Client: The surface my antibody Fv covers is a mix of helix and loop on Tail protein X, from Chryseobacterium sp. 7.

The target sequence is: MADTIQYITQDGERWDSISWKMYGTVREIPRLISANPQVPISERLKAGTVLVVPVLESYNLKTDKDQLPPWKQ

The starting heavy chain (HC) and light chain (LC) are: VH: QVQLQQSGAELMKPGASVKISCKATGYNLTYNFIEWVKQRPGHGLEWIGEIFPLYDIIHYNEKFKGKATFTADKSSNTAYMQLSSLTSEDSAVYYCARLDLTGDDNVIYWGQGTSVTVSS VL: DIKMTQSPSSMYASLGERVTITCKASQDIKGLLNWFQQKPGKSPKTLIYRATELLDGVPSRFSGSGSGQDYSLTISSLEYEDMGIYYCLQLGGLPFTFGSGTKLEIK

Here is the predicted structure of the unmutated complex.
């Protein structure tokens, strides 16, 4: 019952870049992959791929804008 | 069933190198961080570092840089740690472990451990 | 590095007694803490994740609490099978670091 948000990829985007954008770390790649079992796993993703991104309570992504990456603030 | 099977005990001479294997069953090692931990009586537990095989992302504990080297063989679903220039301080039990990040989890699942004994 | 200060280092307790073990982190680890048990000659067994969540198959007498820097593991009614060494592990920042352990013996 964890909350999720959607992320739509750009062409050639990598899982580590998305982890960094969404969580501020590259260490959440496994969580992203496991949340999207219907997405073919590859190093680079096709444009327009809709990813389910789990919201982590420890990051408070939905309620605390201080948790956003520095360039999004 | 998710399991981590480590290679057997090693008796080593000072100055040698040893390579410890960690074979995963029940999940794909390529898409997971694999953690390495040292346990020595009187010195507790120490995190050595981790590898994410898909992108070869490696983080070492600074204390173990130059001592430990991580690799993985994706086709055999096996991670490796090599310890170089062995001394008596390297005598320990070494664990591999998986950090399970499924959903909102962050659970450590431990391998059975590999004993390394360095004798003069 | 985040230092984990675990106490006590050892304790003796009676069957059925309530036991509490603590870990204090040197900075906020945002609840990203595991508790695990290790018996002699055995690999570690994780009991609690995210500070408060009981892993499937772990008896309900175990519970975890805390946030920020202060964390506790509680055994509500001690049983013989609970003897062993208990550790905390912080997953809030690299390098991951462990408490020094608490040896629990039954008298």
């Amino acid at each position: 019952m964890a909350d999720t948000i959607q992320y739509i990829t750009q062409d050639g985007e990598r899982w580590d870049s998305i982890s960094w954008k969404m969580y501020g770390t590259v260490r959440e790649i496994p969580r992203l992959i496991s949340a999207n079992p219907q997405v073919p796993i590859s190093e680079r993703l096709k444009a327009g791929t809709v990813l389910v991104v789990p919201v982590l309570e420890s990051y408070n992504l939905k309620t605390d804008k201080d948790q956003l990456p520095p360039w999004k603030q | 069933q998710v399991q981590l099977q480590q290679s057997g005990a090693e008796l080593m001479k000072p100055g040698a190198s040893v390579k410890i294997s960690c074979k995963a069953t029940g999940y794909n090692l390529t898409y997971n961080f694999i953690e390495w931990v040292k346990q020595r009586p009187g010195h507790g537990l120490e995190w050595i570092g981790e590898i994410f095989p898909l992108y070869d992302i490696i983080h070492y504990n600074e204390k173990f840089k130059g001592k430990a080297t991580f690799t993985a063989d994706k086709s055999s679903n096996t991670a490796y740690m090599q310890l170089s220039s062995l001394t008596s301080e390297d005598s320990a039990v070494y664990y591999c472990a998986r950090l399970d990040l499924t959903g909102d989890d962050n659970v450590i699942y431990w391998g059975q451990g590999t004993s390394v004994t360095v004798s003069s | 590095d985040i230092k984990m200060t675990q106490s006590p280092s050892s304790m003796y307790a009676s069957l059925g007694e309530r036991v509490t073990i603590t870990c204090k982190a040197s900075q906020d680890i945002k609840g990203l803490l595991n508790w695990f048990q290790q018996k002699p000659g055995k690999s570690p067994k994780t009991l609690i994740y995210r500070a408060t969540e009981l892993l499937d198959g772990v008896p309900s007498r175990f519970s975890g609490s805390g946030s920020g820097q202060d964390y506790s593991l509680t055994i509500s009614s001690l049983e013989y099978e609970d003897m062993g060494i208990y550790y905390c592990l912080q997953l809030g920042g690299l390098p991951f670091t462990f408490g020094s352990g608490t040896k629990l013996e039954i008298k």

Consultant: In that patch, nonpolar I29, P30, I33 and I41 lie among charged residues such as R27, R31 and E43. Numbering runs sequentially along each chain, and residues without HC or LC belong to the target. All structures and effects on binding here are computed, not measured. Each round is compared with the template, the best design so far.

Client: What does the first round, LC G31K + LC F96N, do?

Consultant: Predicted binding is improved, and the pair becomes the template. LC F96 lies against R27, whereas asparagine only grazes it, and LC 31 has no steady contact as glycine or lysine. The contacts don't explain the gain, but the ring at LC 96 appears dispensable.

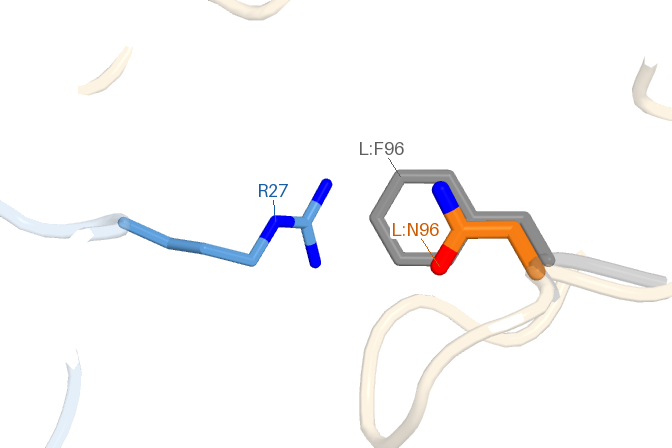
LC F96N beside R27, with the old side chain in gray, the new one in orange and the target in blue. Only one of the repeated predictions is pictured each time, with dashes for its possible hydrogen bonds; the description keeps to bonds found in a majority of the models.

Client: What about HC Y55E + LC R50Y?

Consultant: That is predicted to bind far worse, so the template stays. HC Y55, in CDR-H2, nestles among R14, W15, D16, I29 and E43 and hydrogen-bonds to the backbone of W15 and E43. LC R50 has no steady contact. The variant cannot be placed reliably, but trading that ring for an acid near D16 and E43 is the likelier cause.

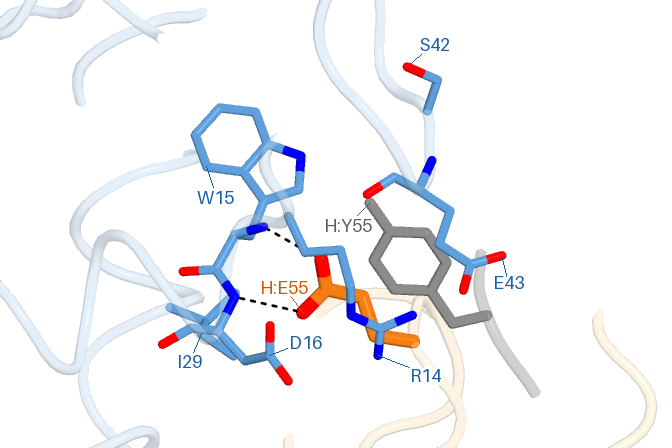
HC Y55E with R14, W15, D16, I29, S42 and E43.

Client: And HC Y55A + HC L101Q?

Consultant: The calculation disfavors it, and neither edit is kept. Alanine gives up the tyrosine's contacts and just brushes I41. HC L101 rests on P30 and R31; glutamine keeps P30 and hydrogen-bonds to E28 and the R27 backbone, but loses R31. The binder shifts, bringing HC L54 onto I41 and taking HC Y31 off I33. The new bonds apparently cannot cover the losses.

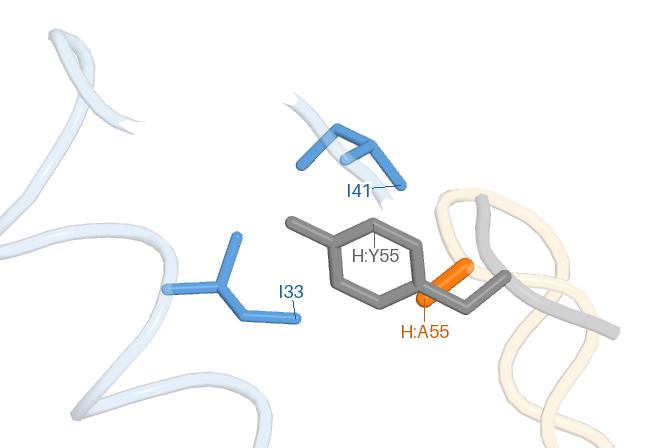
HC Y55A with I33 and I41, the old binder laid onto the new pose.

Client: How does HC F33L fare?

Consultant: It is predicted to be damaging and is dropped. The phenylalanine in CDR-H1 spans R27 and P30, while leucine holds only P30, and the salt bridge from HC E35 to R27 disappears too. A flat ring probably steadies the arginine where the acid can reach it.

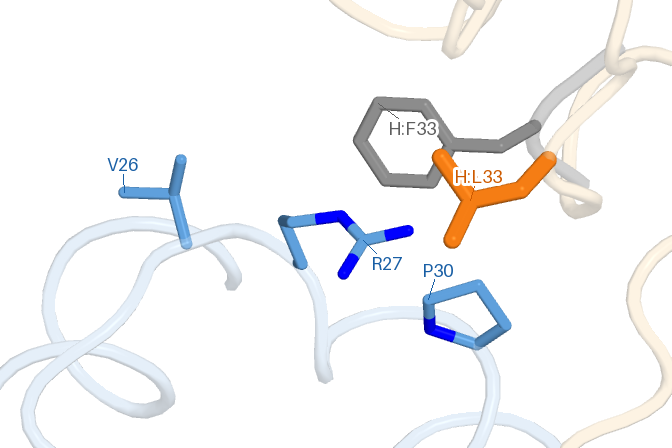
HC F33L with V26, R27 and P30.

Client: What happens with HC F33W + LC N96L?

Consultant: This design is predicted to bind better and takes over as the template. Tryptophan keeps R27 and P30 and adds a hydrogen bond to the R27 backbone, something its ring NH can offer and phenylalanine cannot. LC 96 goes from a faint touch on R27 to no steady contact. The tryptophan is a plausible source of the gain, though the edits are not separated.

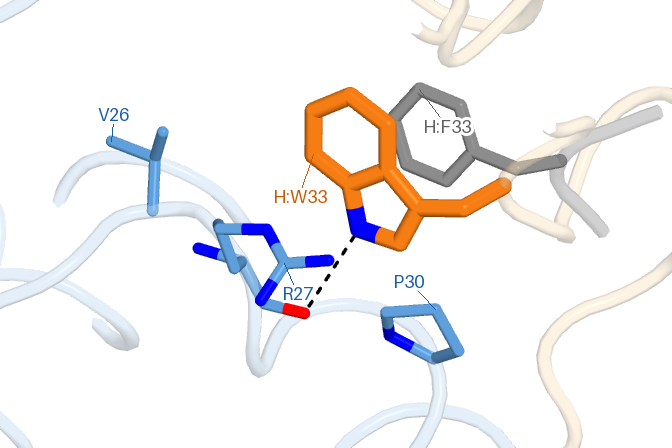
HC F33W with V26, R27 and P30.

Client: How about HC F52Y + HC L99Y?

Consultant: Predicted binding is reduced, and the template stands. HC Y52 covers I29 and P30 just as phenylalanine does, so its hydroxyl adds no evident contact. HC Y99 presses on R27, which leucine hardly reaches. HC W33 picks up V26, but HC Y31 loses I33. Extra bulk may nudge the binder out of place, though the contacts give no clear culprit.

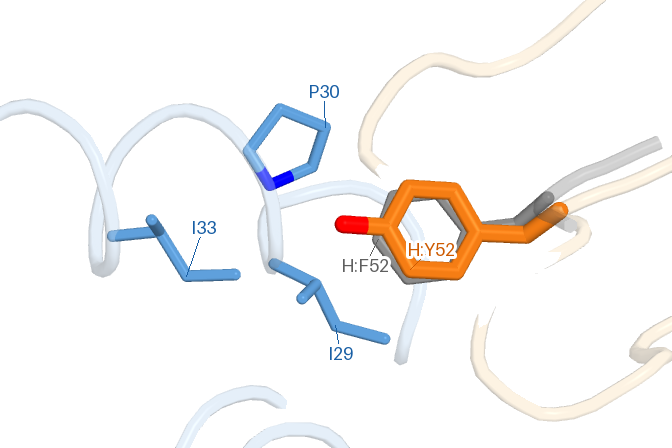
HC F52Y with I29, P30 and I33.

Client: What does LC I29L do?

Consultant: It is predicted to be tolerated, with no real gain, and is not adopted. Isoleucine in CDR-L1 only skims L61, and leucine makes no steady contact. So marginal a touch seems to count for little.

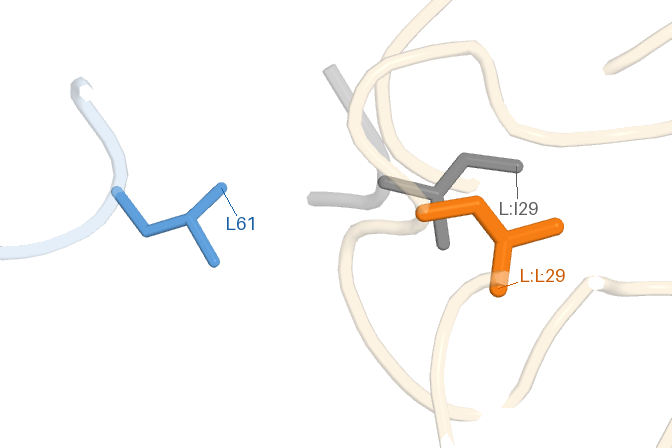
LC I29L near L61.

Client: And HC L54F?

Consultant: The calculation favors it, and it joins the template. Leucine rests on E43 alone, while phenylalanine extends across I41, S42 and E43. As a single edit it can take the credit, probably because the broader ring covers more of this target loop, right beside HC Y55.

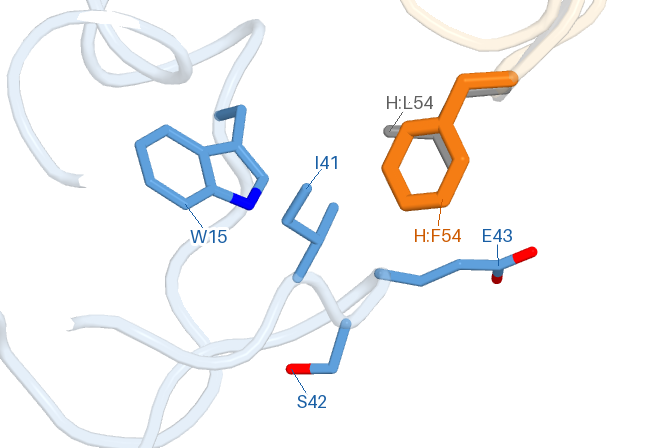
HC L54F with W15, I41, S42 and E43.

Client: What comes of HC V107I?

Consultant: Predicted binding is essentially unchanged, so valine stays. Neither side chain at this CDR-H3 position steadily meets the target, and the extra carbon presumably has nothing there to cover.

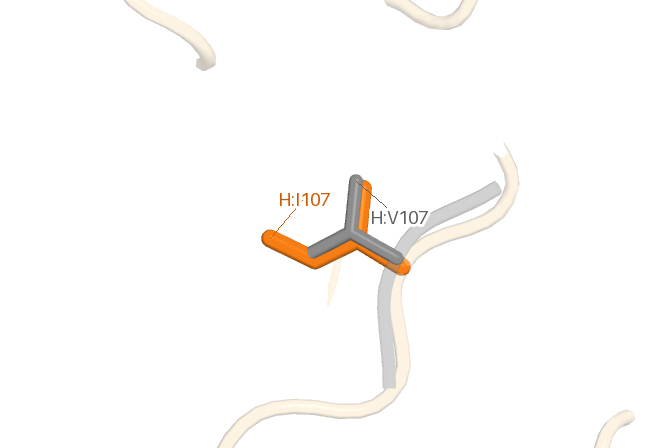
HC V107I, with no target residue close enough to be drawn.

Client: What about HC L101N + LC K30R?

Consultant: The pair is predicted to bind about as well as the template and is not carried forward. Asparagine keeps P30 and a backbone hydrogen bond with R31, loses leucine's snug fit against R31, and hydrogen-bonds to E28 and the R27 backbone. LC R30 lies on S58 and L61 like the lysine, adding a bond to the S58 backbone, and HC T102 gains S34. Exposed polar groups already bond with water, which may be why these additions bring no net benefit.

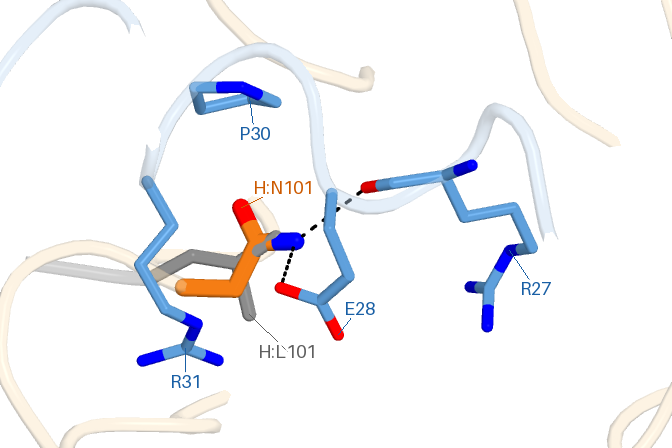
HC L101N with R27, E28, P30 and R31.

Client: How does HC I57R turn out?

Consultant: It is predicted to bind worse, so isoleucine remains. That residue lightly touches D16, V26 and I29. Arginine forms a salt bridge with D16 and leans on V26, but across the interface LC L32 loses S58. The bridge may not repay the cost of stripping water from the charges and adjusting the fit.

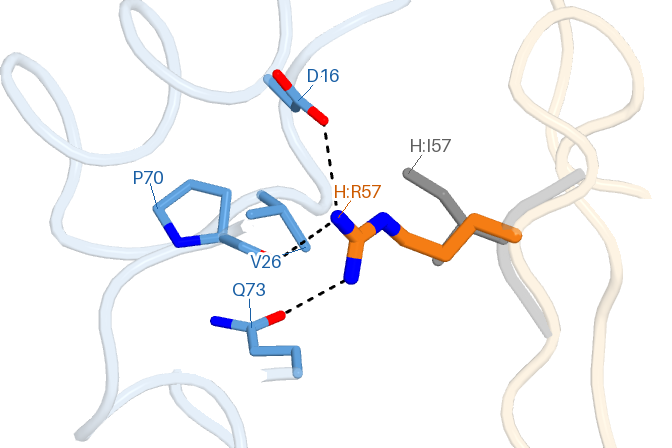
HC I57R with D16, V26, P70 and Q73, the old binder laid onto the new pose.

Client: And HC F52L + HC Y55K?

Consultant: Predicted binding is greatly reduced, and both edits are discarded. Leucine still covers I29 and P30. Lysine replaces the tyrosine's broad fit and backbone bonds with a salt bridge to E43, while coming close to the like charge of R14. HC F54 moves from S42 and E43 to W15 and I29, and HC D104 reaches A2. A pocket bordered by both charges seems a poor home for a charged side chain, although the leucine may contribute.

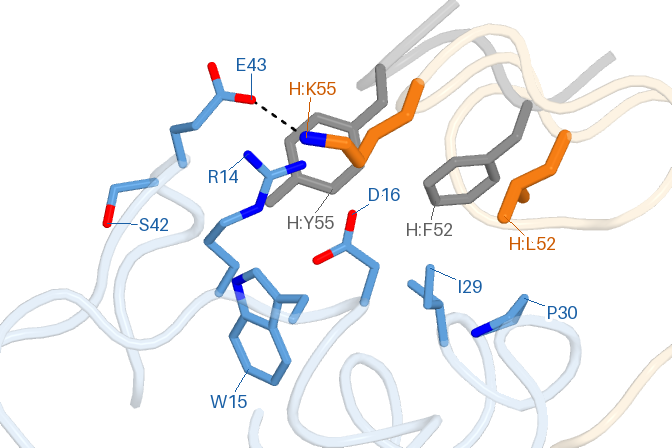
HC Y55K + HC F52L with R14, W15, D16, I29, P30, S42 and E43.

Client: What does HC E35Y + LC L96Y do?

Consultant: It is strongly disfavored by the calculation, leaving the template as it is. Both tyrosines hydrogen-bond to R27, and LC Y96 also lies against it, but the HC E35 salt bridge is gone. HC W33 gains V26 and HC L101 gains R27, while LC L94 loses R27, LC L32 loses S58 and HC D105 loses its backbone bond to R31. LC R50 also ends up near the like-charged R31. I infer that neutral rings crowd the arginine and substitute poorly for an acid.

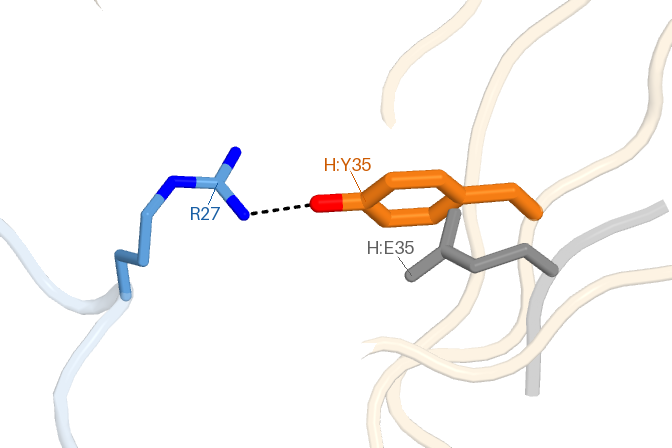
HC E35Y beside R27.

Client: How about HC Y31W + HC Y55F?

Consultant: That combination is predicted to be very damaging and is set aside. HC W31 meets I33 and I41 as tyrosine does, and HC I57 settles onto V26. HC F55 keeps all the tyrosine's neighbors but, lacking the hydroxyl, makes no hydrogen bonds to the W15 and E43 backbone. That suggests the hydroxyl matters greatly, though a cost from the bulkier tryptophan cannot be excluded.

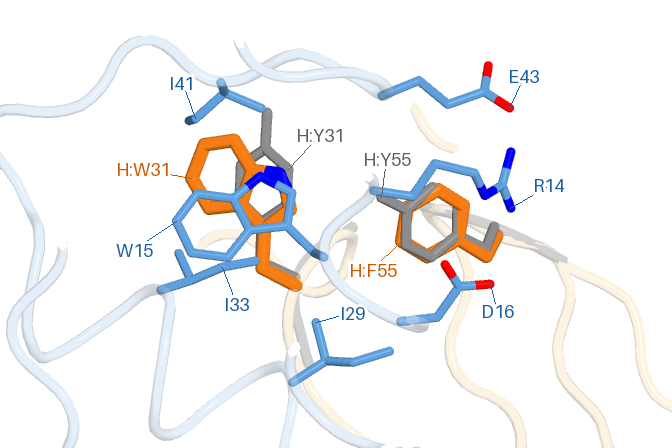
HC Y55F + HC Y31W with R14, W15, D16, I29, I33, I41 and E43.

Client: What happens with HC Y55W + HC L101D?

Consultant: The variant is predicted to bind much worse, and the template holds. No trustworthy arrangement of the complex emerges, so the new contacts are unknown. Tryptophan may be too large for the tyrosine's pocket, and aspartate puts a charge where leucine covers P30 and R31, near acidic E28. Either could be responsible.

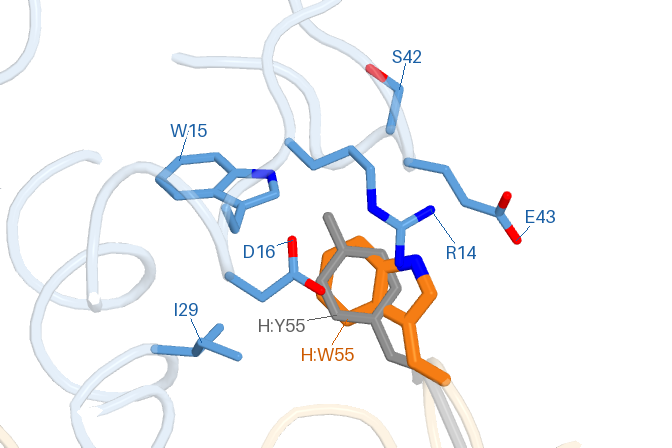
HC Y55W with R14, W15, D16, I29, S42 and E43, the variant laid onto the earlier design's pose.

Client: And HC W33Y + HC Y55H?

Consultant: Predicted binding is sharply reduced, so neither is kept. HC Y33 stays on R27 and P30 without the backbone hydrogen bond, and the HC E35 salt bridge is lost. Histidine only grazes R14, W15 and I29, and HC F54 leaves S42 and E43 for W15. Both sites seem to loosen, so being aromatic is probably not enough.

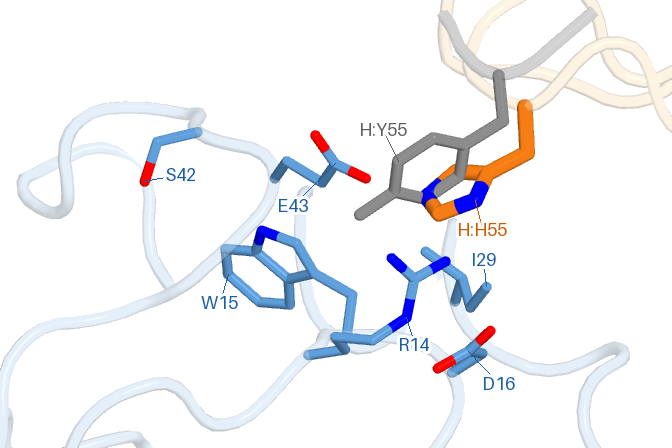
HC Y55H with R14, W15, D16, I29, S42 and E43.

Client: Which design is best overall?

Consultant: The template from round eight, carrying HC F33W + HC L54F + LC G31K + LC F96L. It is predicted to bind far better than the start, with a confidently modelled interface.

Its sequence is: VH: QVQLQQSGAELMKPGASVKISCKATGYNLTYNWIEWVKQRPGHGLEWIGEIFPFYDIIHYNEKFKGKATFTADKSSNTAYMQLSSLTSEDSAVYYCARLDLTGDDNVIYWGQGTSVTVSS VL: DIKMTQSPSSMYASLGERVTITCKASQDIKKLLNWFQQKPGKSPKTLIYRATELLDGVPSRFSGSGSGQDYSLTISSLEYEDMGIYYCLQLGGLPLTFGSGTKLEIK

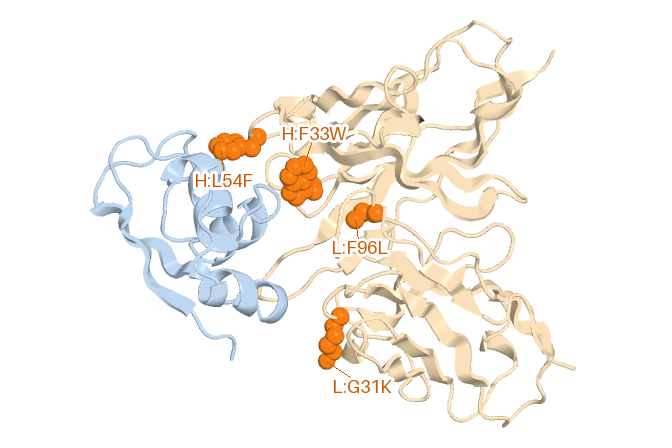
The whole final complex, with the target in pale blue, the binder in pale orange and side chains that differ from the start as orange spheres.

Client: So what does this target want from a binder?

Consultant: The predictions favor tyrosine at HC 55, filling the pocket around W15 and bonding to the target backbone. Every replacement is disfavored, though each comes with a second edit. Next to it, they favor phenylalanine at HC 54 across I41, S42 and E43.

Around R27, they favor acids at HC 35 and HC 50 and a ring at HC 33, with tryptophan in the best design. HC F52 and HC Y31 cover the nonpolar I29, P30, I33 and I41. CDR-H3 holds R31 through backbone hydrogen bonds from HC L101, HC G103 and HC D105, and asparagine appears tolerated at HC 101. LC L94 flanks R27, while LC K30 and LC L32 meet the edge around S58.

The predictions argue against charge or a different ring at HC 55, leucine at HC 33, arginine at HC 57, and probably extra tyrosines crowding R27. They favor side chains that extend the existing fit while preserving its backbone hydrogen bonds and salt bridges.